Editing a minibinder against uroporphyrin-III C-methyltransferase

An arginine on a loop of the target, uroporphyrin-III C-methyltransferase from Actinomycetes, offers a binder several things at once: a positive charge, hydrogen-bonding groups and a long side chain to lie against. The same loop carries an isoleucine, and a helix nearby adds more basic residues. The binder is a helical protein of 79 residues.

Target sequence: MTEFRTKRIYDDAAKADGHRVLVDRIWPRGIKKEDAGVDAWPKEIAPSSKLRKRFHSDDDYRSFKRDYNSELDDSDDYDDFVDDLKSHKTVTLLTAAKDPDRSHVSVLLDRLQ

Starting binder: GEEERYYSIEEIKRYFNRRELEVLEDMFQNAADNYEDFENLDELSEEELINIMEAFAESEEGRRVKRKMLRVLRRLRRR

This is the structural model for those sequences.
């Protein structure tokens, strides 16, 4: 079964990372795409801007998780995203988010594992 | 390759009216609120400006501001 890992996009890439997938809506500053070692950037999977703005405003992570799960349940792209990831032995989810433990990455890991 | 040109955000803002600036600043704030590398936006490249707007210009008004930004950047490139 696919092993899922999490890493900040700013940390050095390692061979052990396997398939490296950026799950943010925006590309990080100061990292060129040709240098990043990012194998996939399915930005359509990231939370909507409306949802991220609301979370920033109310700091309600429970509500954020509920509504992000609803976005993923309704996504036409989610099943293909999961199938692609699970076709690899090891997948590392990459994010530039400030608080990865209170972010969309934790929601994705819960769904994938 | 050629050096990437950076634009002063204060200079860019002069091309937008107050309503358009509210929309644009909301996009910048969304980036800054969620990503540490976007907390200081004194100067941005064209690529970085497009990146922010593509990520956060989801409303019709946001898309109009994005289109205007592309026109502004085209003018500034010529100067």
């Amino acid at each position: 079964m696919t092993e899922f890992r999490t890493k900040r996009i700013y940390d050095d890439a390692a061979k052990a990372d396997g398939h490296r997938v950026l799950v943010d809506r925006i590309w990080p500053r100061g990292i060129k795409k040709e240098d990043a070692g990012v194998d996939a950037w399915p930005k359509e999977i990231a939370p909507s801007s409306k949802l991220r703005k609301r979370f920033h405003s109310d700091d309600d992570y429970r509500s954020f998780k509920r509504d992000y799960n609803s976005e993923l349940d309704d996504s036409d792209d989610y099943d293909d995203f999961v199938d692609d990831l699970k076709s690899h032995k090891t997948v590392t989810l990459l994010t530039a988010a400030k608080d990865p433990d209170r972010s969309h990455v934790s929601v994705l890991l819960d769904r994938l594992q | 390759g050629e050096e990437e040109r950076y634009y002063s955000i204060e200079e860019i803002k002069r091309y937008f009216n107050r309503r358009e600036l509210e929309v644009l600043e909301d996009m910048f704030q969304n980036a800054a609120d969620n990503y540490e590398d976007f907390e200081n936006l004194d100067e941005l490249s064209e690529e970085e400006l497009i990146n922010i707007m593509e990520a956060f210009a989801e409303s019709e008004e946001g898309r109009r501001v994005k289109r205007k930004m592309l026109r502004v950047l085209r003018r500034l490139r010529r100067r």

All structures and effects on binding here are computed, so they are plausible estimates rather than measurements.

The arginine is target R29. At the start, the binder's third helix and the loop before it meet target residues from R25 to R29, and that loop also reaches target R8, Y10 and K98. The binder's second helix faces the target helix bearing R52, K53 and H56. Each round edits the working design, meaning the best binder so far, and edits carry forward only if the variant ranks better.

Round 1 makes N40T in the binder's loop, and the variant ranks worse. Binder N40 has a backbone hydrogen bond with target R29, but with threonine the binder cannot be placed reliably. Because threonine branches close to the main chain, it may disfavor the loop shape that asparagine allows.

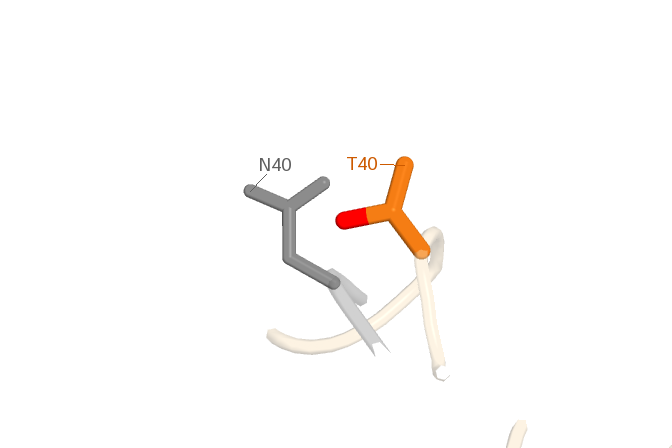
Binder edit N40T, with the old side chain gray and the new one orange; target residues, blue in close-ups, are too distant to be drawn here. Each close-up shows one of several predicted models, with close polar atoms joined by dashes; the text counts only contacts that most of the models share.

Round 2 tries E36L+E48W+F56R, which ranks far worse. Binder E36, in the loop, and E48, in the third helix, form salt bridges with target R8 and R29 respectively, while binder F56 grazes target I26 and S49. The variant has no dependable pose. Removing acids and adding an arginine probably suits this basic surface poorly, though no single edit can be blamed.

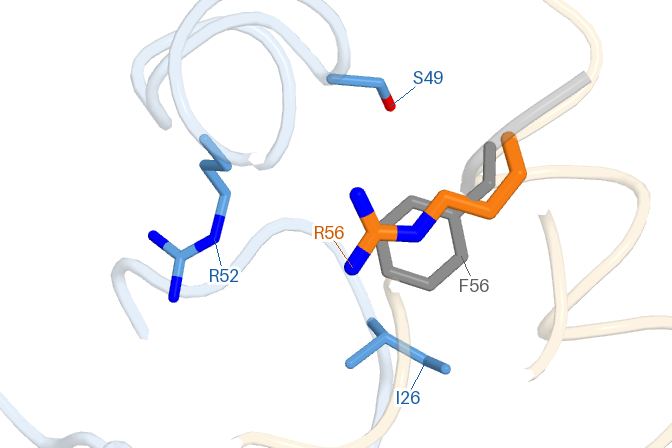
Binder edit F56R, laid onto the earlier pose, with target I26, S49 and R52.

In round 3, the loop edit L41E ranks worse. Binder L41 only brushes target R29, yet with glutamate the placement of the binder becomes uncertain. So faint a contact does not explain the result; perhaps the leucine helps organize the binder's own loop.

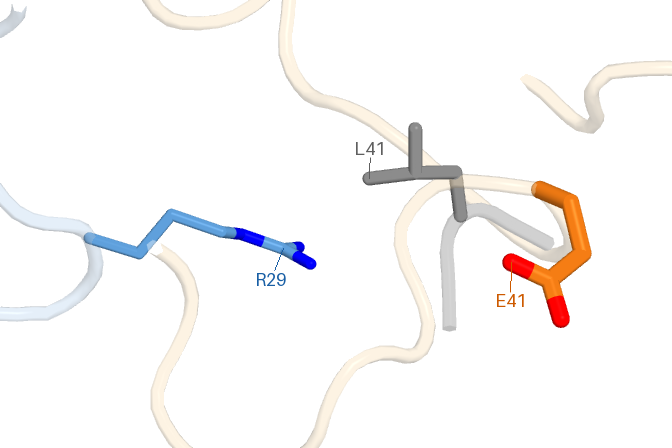
Binder edit L41E, laid onto the earlier pose, with target R29.

Round 4 puts A55S in the third helix, and the design ranks far worse. Binder A55 rests against target R25 and I26, and the serine version finds no convincing fit. The edit adds only a hydroxyl, which suggests that a polar group here gives up water without finding a good partner.

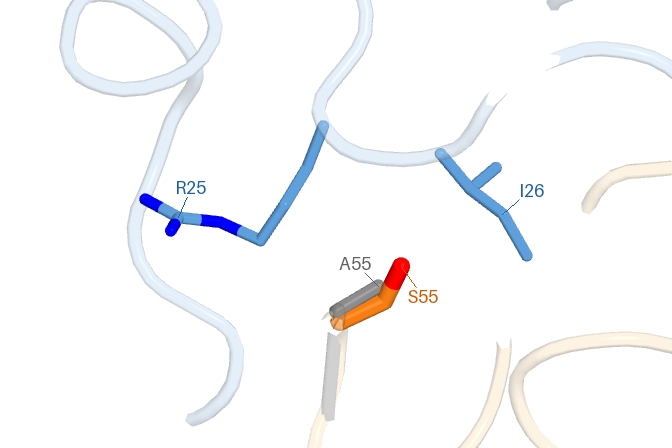
Binder edit A55S on the earlier pose, beside target R25 and I26.

D33S+Y35V+I52L, in round 5, ranks far worse. Binder D33 hydrogen-bonds to target H56, and binder I52 touches target I26. Binder Y35 lies against target D24, I26 and A96 while hydrogen-bonding to target R52. No trustworthy pose remains after the edits. The shorter serine and valine may fail to reach those partners, but their effects cannot be separated from the leucine's.

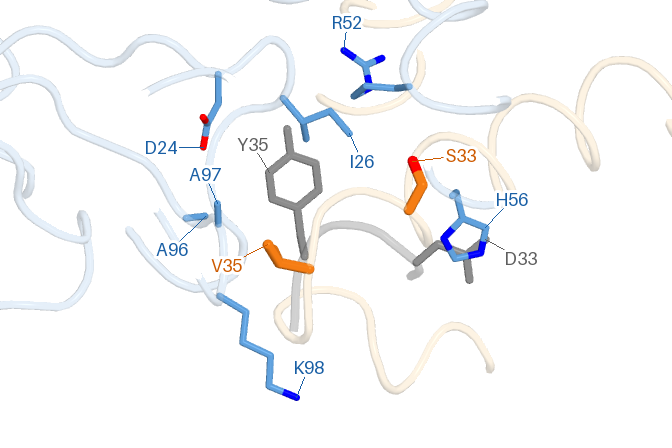
Binder edits Y35V and D33S, with target D24, I26, R52, H56 and A96.

Round 6 makes N34E in the second helix, and the variant ranks better. Binder N34 hydrogen-bonds to target R52, and glutamate turns this into a salt bridge. It also leans on target H56 and shares a backbone hydrogen bond with target K98, while binder F56 gains contact with target R52. A longer, negatively charged side chain plausibly complements this basic patch. N34E enters the working design.

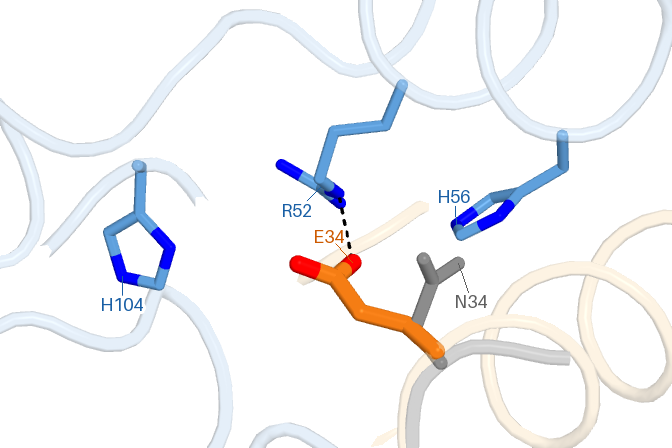
Binder edit N34E, with target R52, H56 and H104.

With N30Q+F38W+A55W, round 7 ranks worse. On the second helix, binder Q30 keeps the asparagine's contact with target K53 and adds a hydrogen bond to target R52. Binder W38 still meets target I26 and R29, and W55 extends to target A46 and R52. Binder I52, however, loses target I26. The large rings may disturb a close fit, a reminder that new contacts need not improve a design.

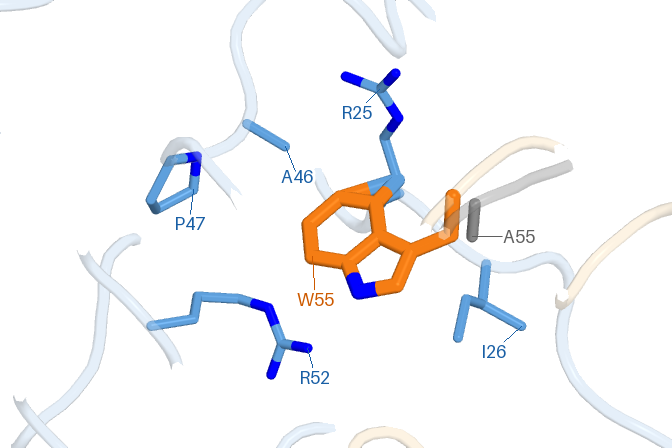
Binder edit A55W, with target R25, I26, A46, P47 and R52.

Round 8 brings N30R+E43D, and this pair ranks worse. Binder D43 keeps the loop's backbone hydrogen bond at that position and adds a salt bridge, both with target R29, but binder D37 and N40 lose their backbone bonds to that arginine. Binder R30 meanwhile sets a positive charge beside target K53. Repulsion, a disturbed loop or both could outweigh the new bridge.

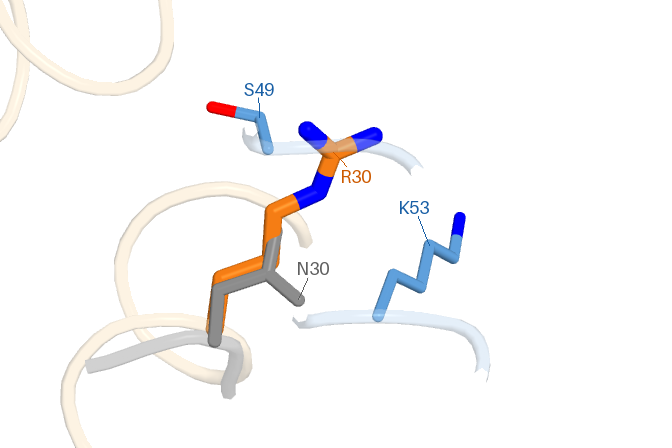
Binder edit N30R, with target S49 and K53.

The round 9 variant, N40D+I52L+F56D, ranks far worse. In the working design, binder N40, I52 and F56 contact target R29, I26 and R52 respectively; the variant cannot be positioned with confidence. An aspartate near an arginine may look attractive, but it cannot supply the broad nonpolar face of phenylalanine. That is one possible cause among the three edits.

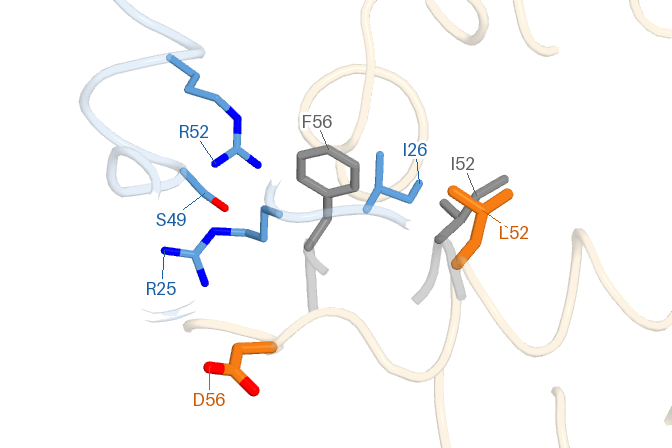
Binder edits F56D and I52L on the earlier pose, with target R25, I26, S49 and R52.

Round 10 combines E43Q+A55L and ranks far worse. Binder E43 has a backbone hydrogen bond with target R29, and binder A55 sits against target R25 and I26 with a backbone bond to target S49. The edited binder has no reliable placement. Taken with the serine and tryptophan results, this suggests that position 55 suits a residue both small and nonpolar, although the lost charge at 43 may contribute.

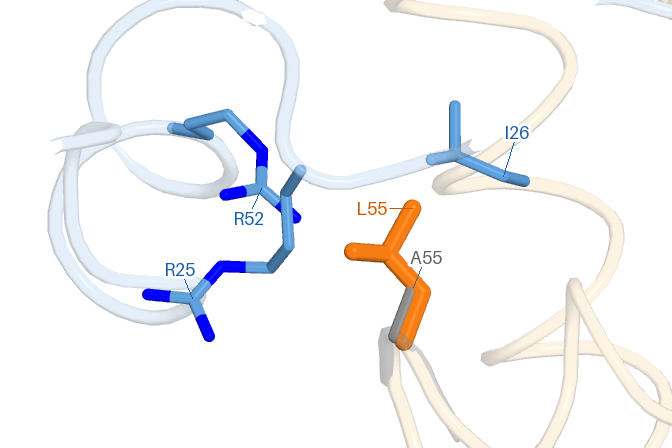
Binder edit A55L on the earlier pose, with target R25, I26 and R52.

In round 11 the third helix receives E48Q+N51M, and the result ranks worse. Binder E48 has a salt bridge with target R29, which neutral glutamine hardly reaches. Binder M51 stays against target I26 and W27 and adds target W41, but lacks the asparagine's hydrogen bond to the backbone of target W27. The added nonpolar contact apparently does not repay the lost polar ones.

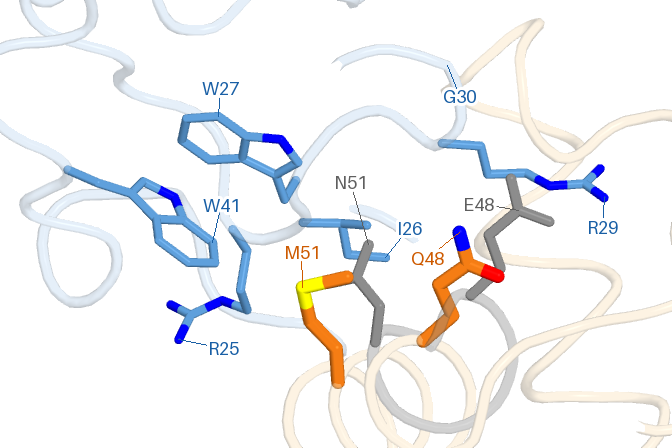
Binder edits N51M and E48Q, with target I26, W27, R29 and W41.

Round 12 tests N30L+E39P, which ranks worse. Binder L30 touches target K53 much as asparagine does. In the loop, binder E39 forms a salt bridge with target K98, whereas proline makes no lasting contact, and binder D37 also loses its hydrogen bond to target Y10. Proline removes a charge and restricts the backbone, either of which might unsettle the loop.

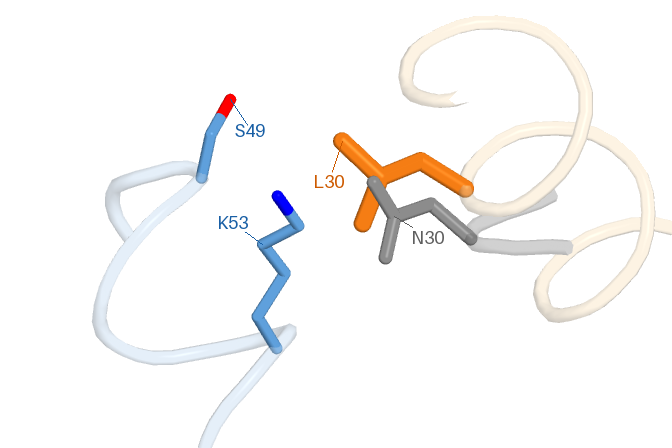
Binder edit N30L, with target S49 and K53.

Round 13 alters neighbors on the second helix with D33E+E34Y, and the design ranks worse. Binder D33 lies against target H56, which E33 only skims. Binder Y34 contacts target I26 and R52, replacing the salt bridge to that arginine with a hydrogen bond. The binder shifts, and its Y35 leaves target D24 and A96. This fits a preference for an acid at 34, though the shift clouds the comparison.

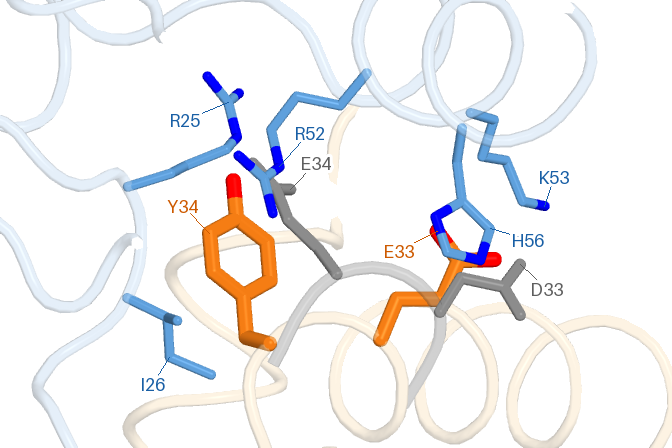
Binder edits E34Y and D33E, with the old binder laid onto the new pose, beside target I26, R52, K53 and H56.

D26P, the edit of round 14, ranks worse. Binder D26 forms a salt bridge from the second helix to target K53, while proline has no steady partner. Binder N30 and D33 also lose contact with target K53 and H56 respectively. Proline lacks the amide hydrogen used in helical hydrogen bonds, so distortion may add to the cost of the missing charge.

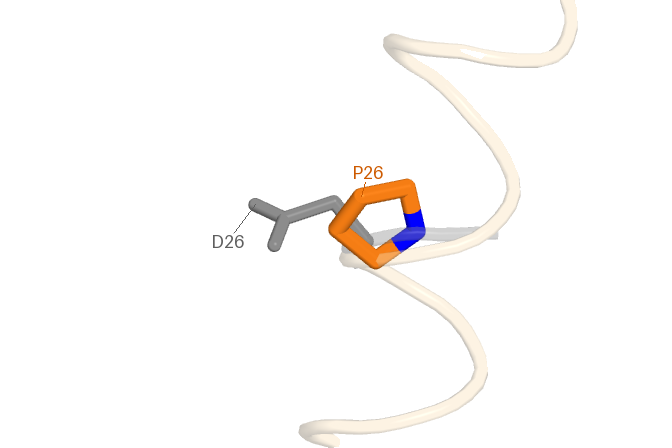
Binder edit D26P, with the old binder laid onto the new pose and no target residue near enough to draw.

Round 15 tries N30E+V72I, which ranks better. Where binder N30 simply touches target K53, glutamate hydrogen-bonds to target S49 and forms a salt bridge with target R52. Binder E34 gives up its own bridge to that arginine and hydrogen-bonds to target H56. Position 72, in the binder's fourth helix, has no stable target contact before or after, so N30E is the likelier cause, though it is not tested alone. Both edits carry forward.

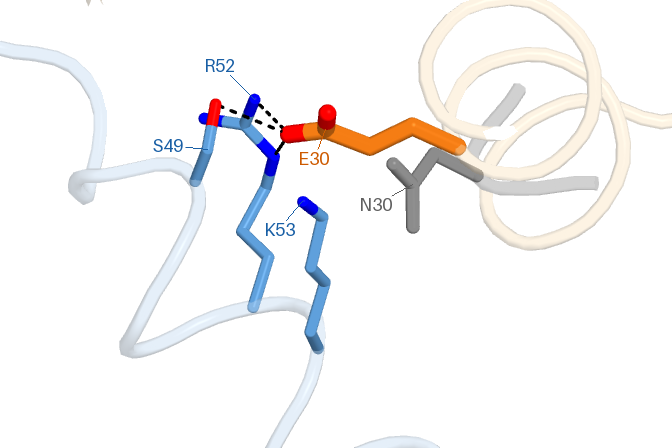
Binder edit N30E, with target S49, R52 and K53.

In round 16, A32Y+E34L+N40D ranks far worse. Binder A32 and N40 have backbone hydrogen bonds with target K98 and R29 respectively, and binder E34 bonds to target H56. The variant yields no credible pose. Leucine's side chain cannot hydrogen-bond, tyrosine may crowd its surroundings, and aspartate may alter the loop; any of these could matter.

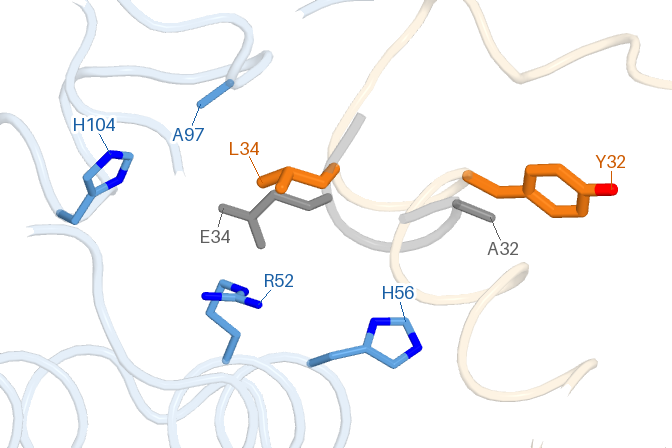
Binder edits E34L and A32Y, with target R52, H56, A97 and H104.

Round 17 makes Y35N+F38Y+E48D, and the variant ranks better. Binder position 35 trades the tyrosine's contacts with target D24, I26, A96 and A97 for a hydrogen bond to target Y10. Binder Y38 keeps its ring against target I26 and R29 and adds a hydrogen bond to the backbone of target W27. The shorter binder D48 retains the salt bridge with target R29. Binder E34 also drops its bond to target H56, meeting target I26 and the backbone of target R25, despite the nearby negative charge of target D24. The smaller residue at 35 may make room for this, but credit belongs to the set, and all three edits join the working design.

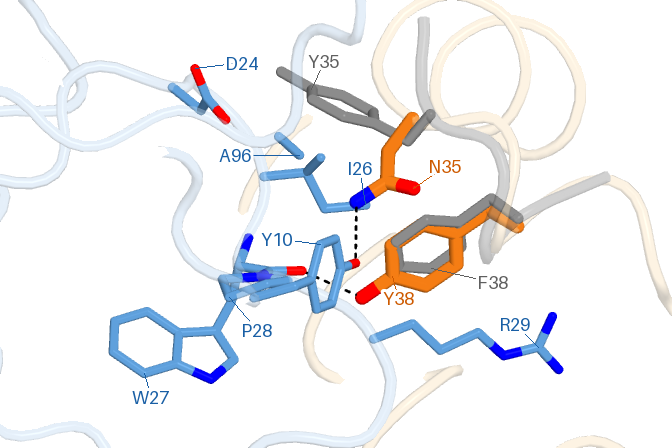
Binder edits Y35N and F38Y, with target Y10, D24, I26, W27, R29 and A96.

With D26W+N35W+D48Q, round 18 ranks far worse. Binder W26 lies against target S49 and K53 without the aspartate's salt bridge, and binder Q48 likewise loses the bridge to target R29. Binder W35 exchanges the bond to target Y10 for contacts along target I26 to R29, including a hydrogen bond to the backbone of W27. Binder E30 also loses its bond to target S49. Aromatic surface seems a poor substitute for paired charges here.

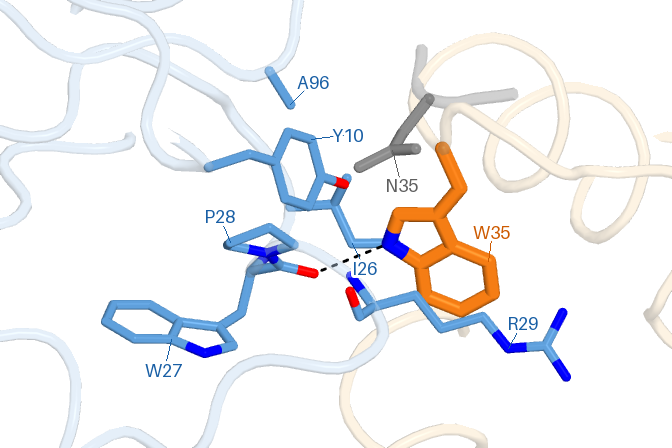
Binder edit N35W, with target Y10, I26, W27, P28 and R29.

Round 19 applies D48S+I52V to the third helix, and the design ranks far worse. Binder S48 only grazes target R29 and G30, leaving no salt bridge, and binder N40 loses its backbone bond with target R29. At binder position 52, isoleucine and valine both make only faint contact with target I26. The missing acid is therefore the more probable cause, although valine could also affect the helix itself.

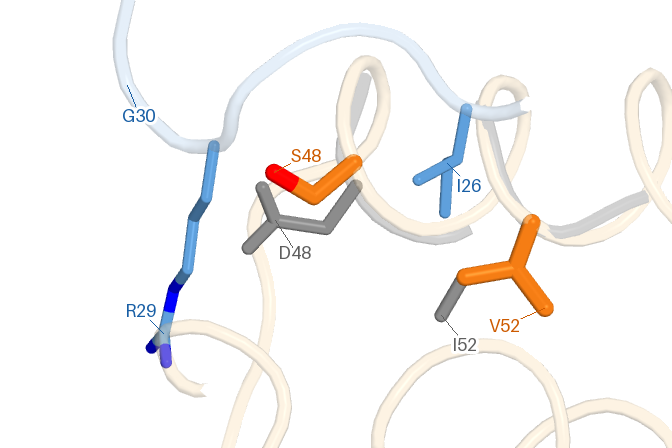
Binder edits D48S and I52V, with target I26, R29 and G30.

The best design overall is the one from round 17. It carries N30E+N34E+Y35N+F38Y+E48D+V72I, ranks far better than the start and has a confidently predicted interface.

Final binder: GEEERYYSIEEIKRYFNRRELEVLEDMFQEAADENEDYENLDELSEEDLINIMEAFAESEEGRRVKRKMLRILRRLRRR

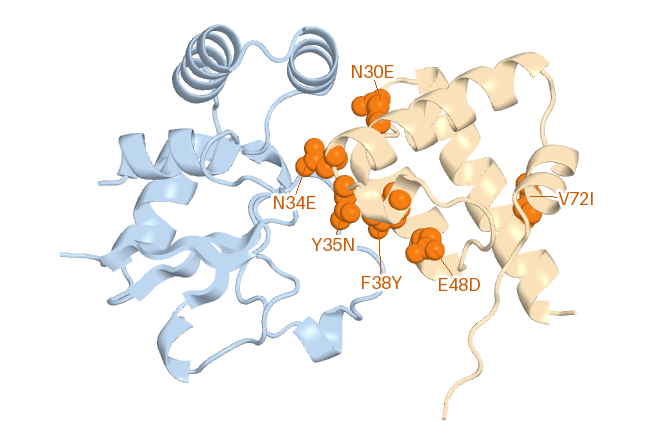
The whole final complex, with the target pale blue, the binder pale orange and the side chains that differ from the start as orange spheres.

The predictions favor a binder that meets this basic site with well-placed acids. On the binder's second helix, D26 pairs with target K53, E30 with target R52 and K53, and E34, in the final complex, once more with target R52, while binder D33 hydrogen-bonds to target H56. Of the retained edits, only N34E is shown to help on its own. Binder E4, E36 and E58 add salt bridges to target K32, K98 and R25 respectively.

Around target R29, the favored binder has an acid at 48, either glutamate or aspartate, and a loop that makes backbone hydrogen bonds through D37, N40 and E43, with L41 left in place. Tyrosine at binder position 38 supplies both a ring and a hydrogen bond, and binder N35 and D37 bond to target Y10. Against target R25 and I26, the predictions favor a small nonpolar alanine at binder position 55 with phenylalanine beside it at 56.

They disfavor serine at binder position 55, threonine at 40, glutamate at 41 and proline at 26, each tested alone. Combined edits also caution against a neutral residue at 48, a positive one at 30 and bulk at 55. Predicted binding is best where charges pair and the close fit around target I26 and R29 is preserved.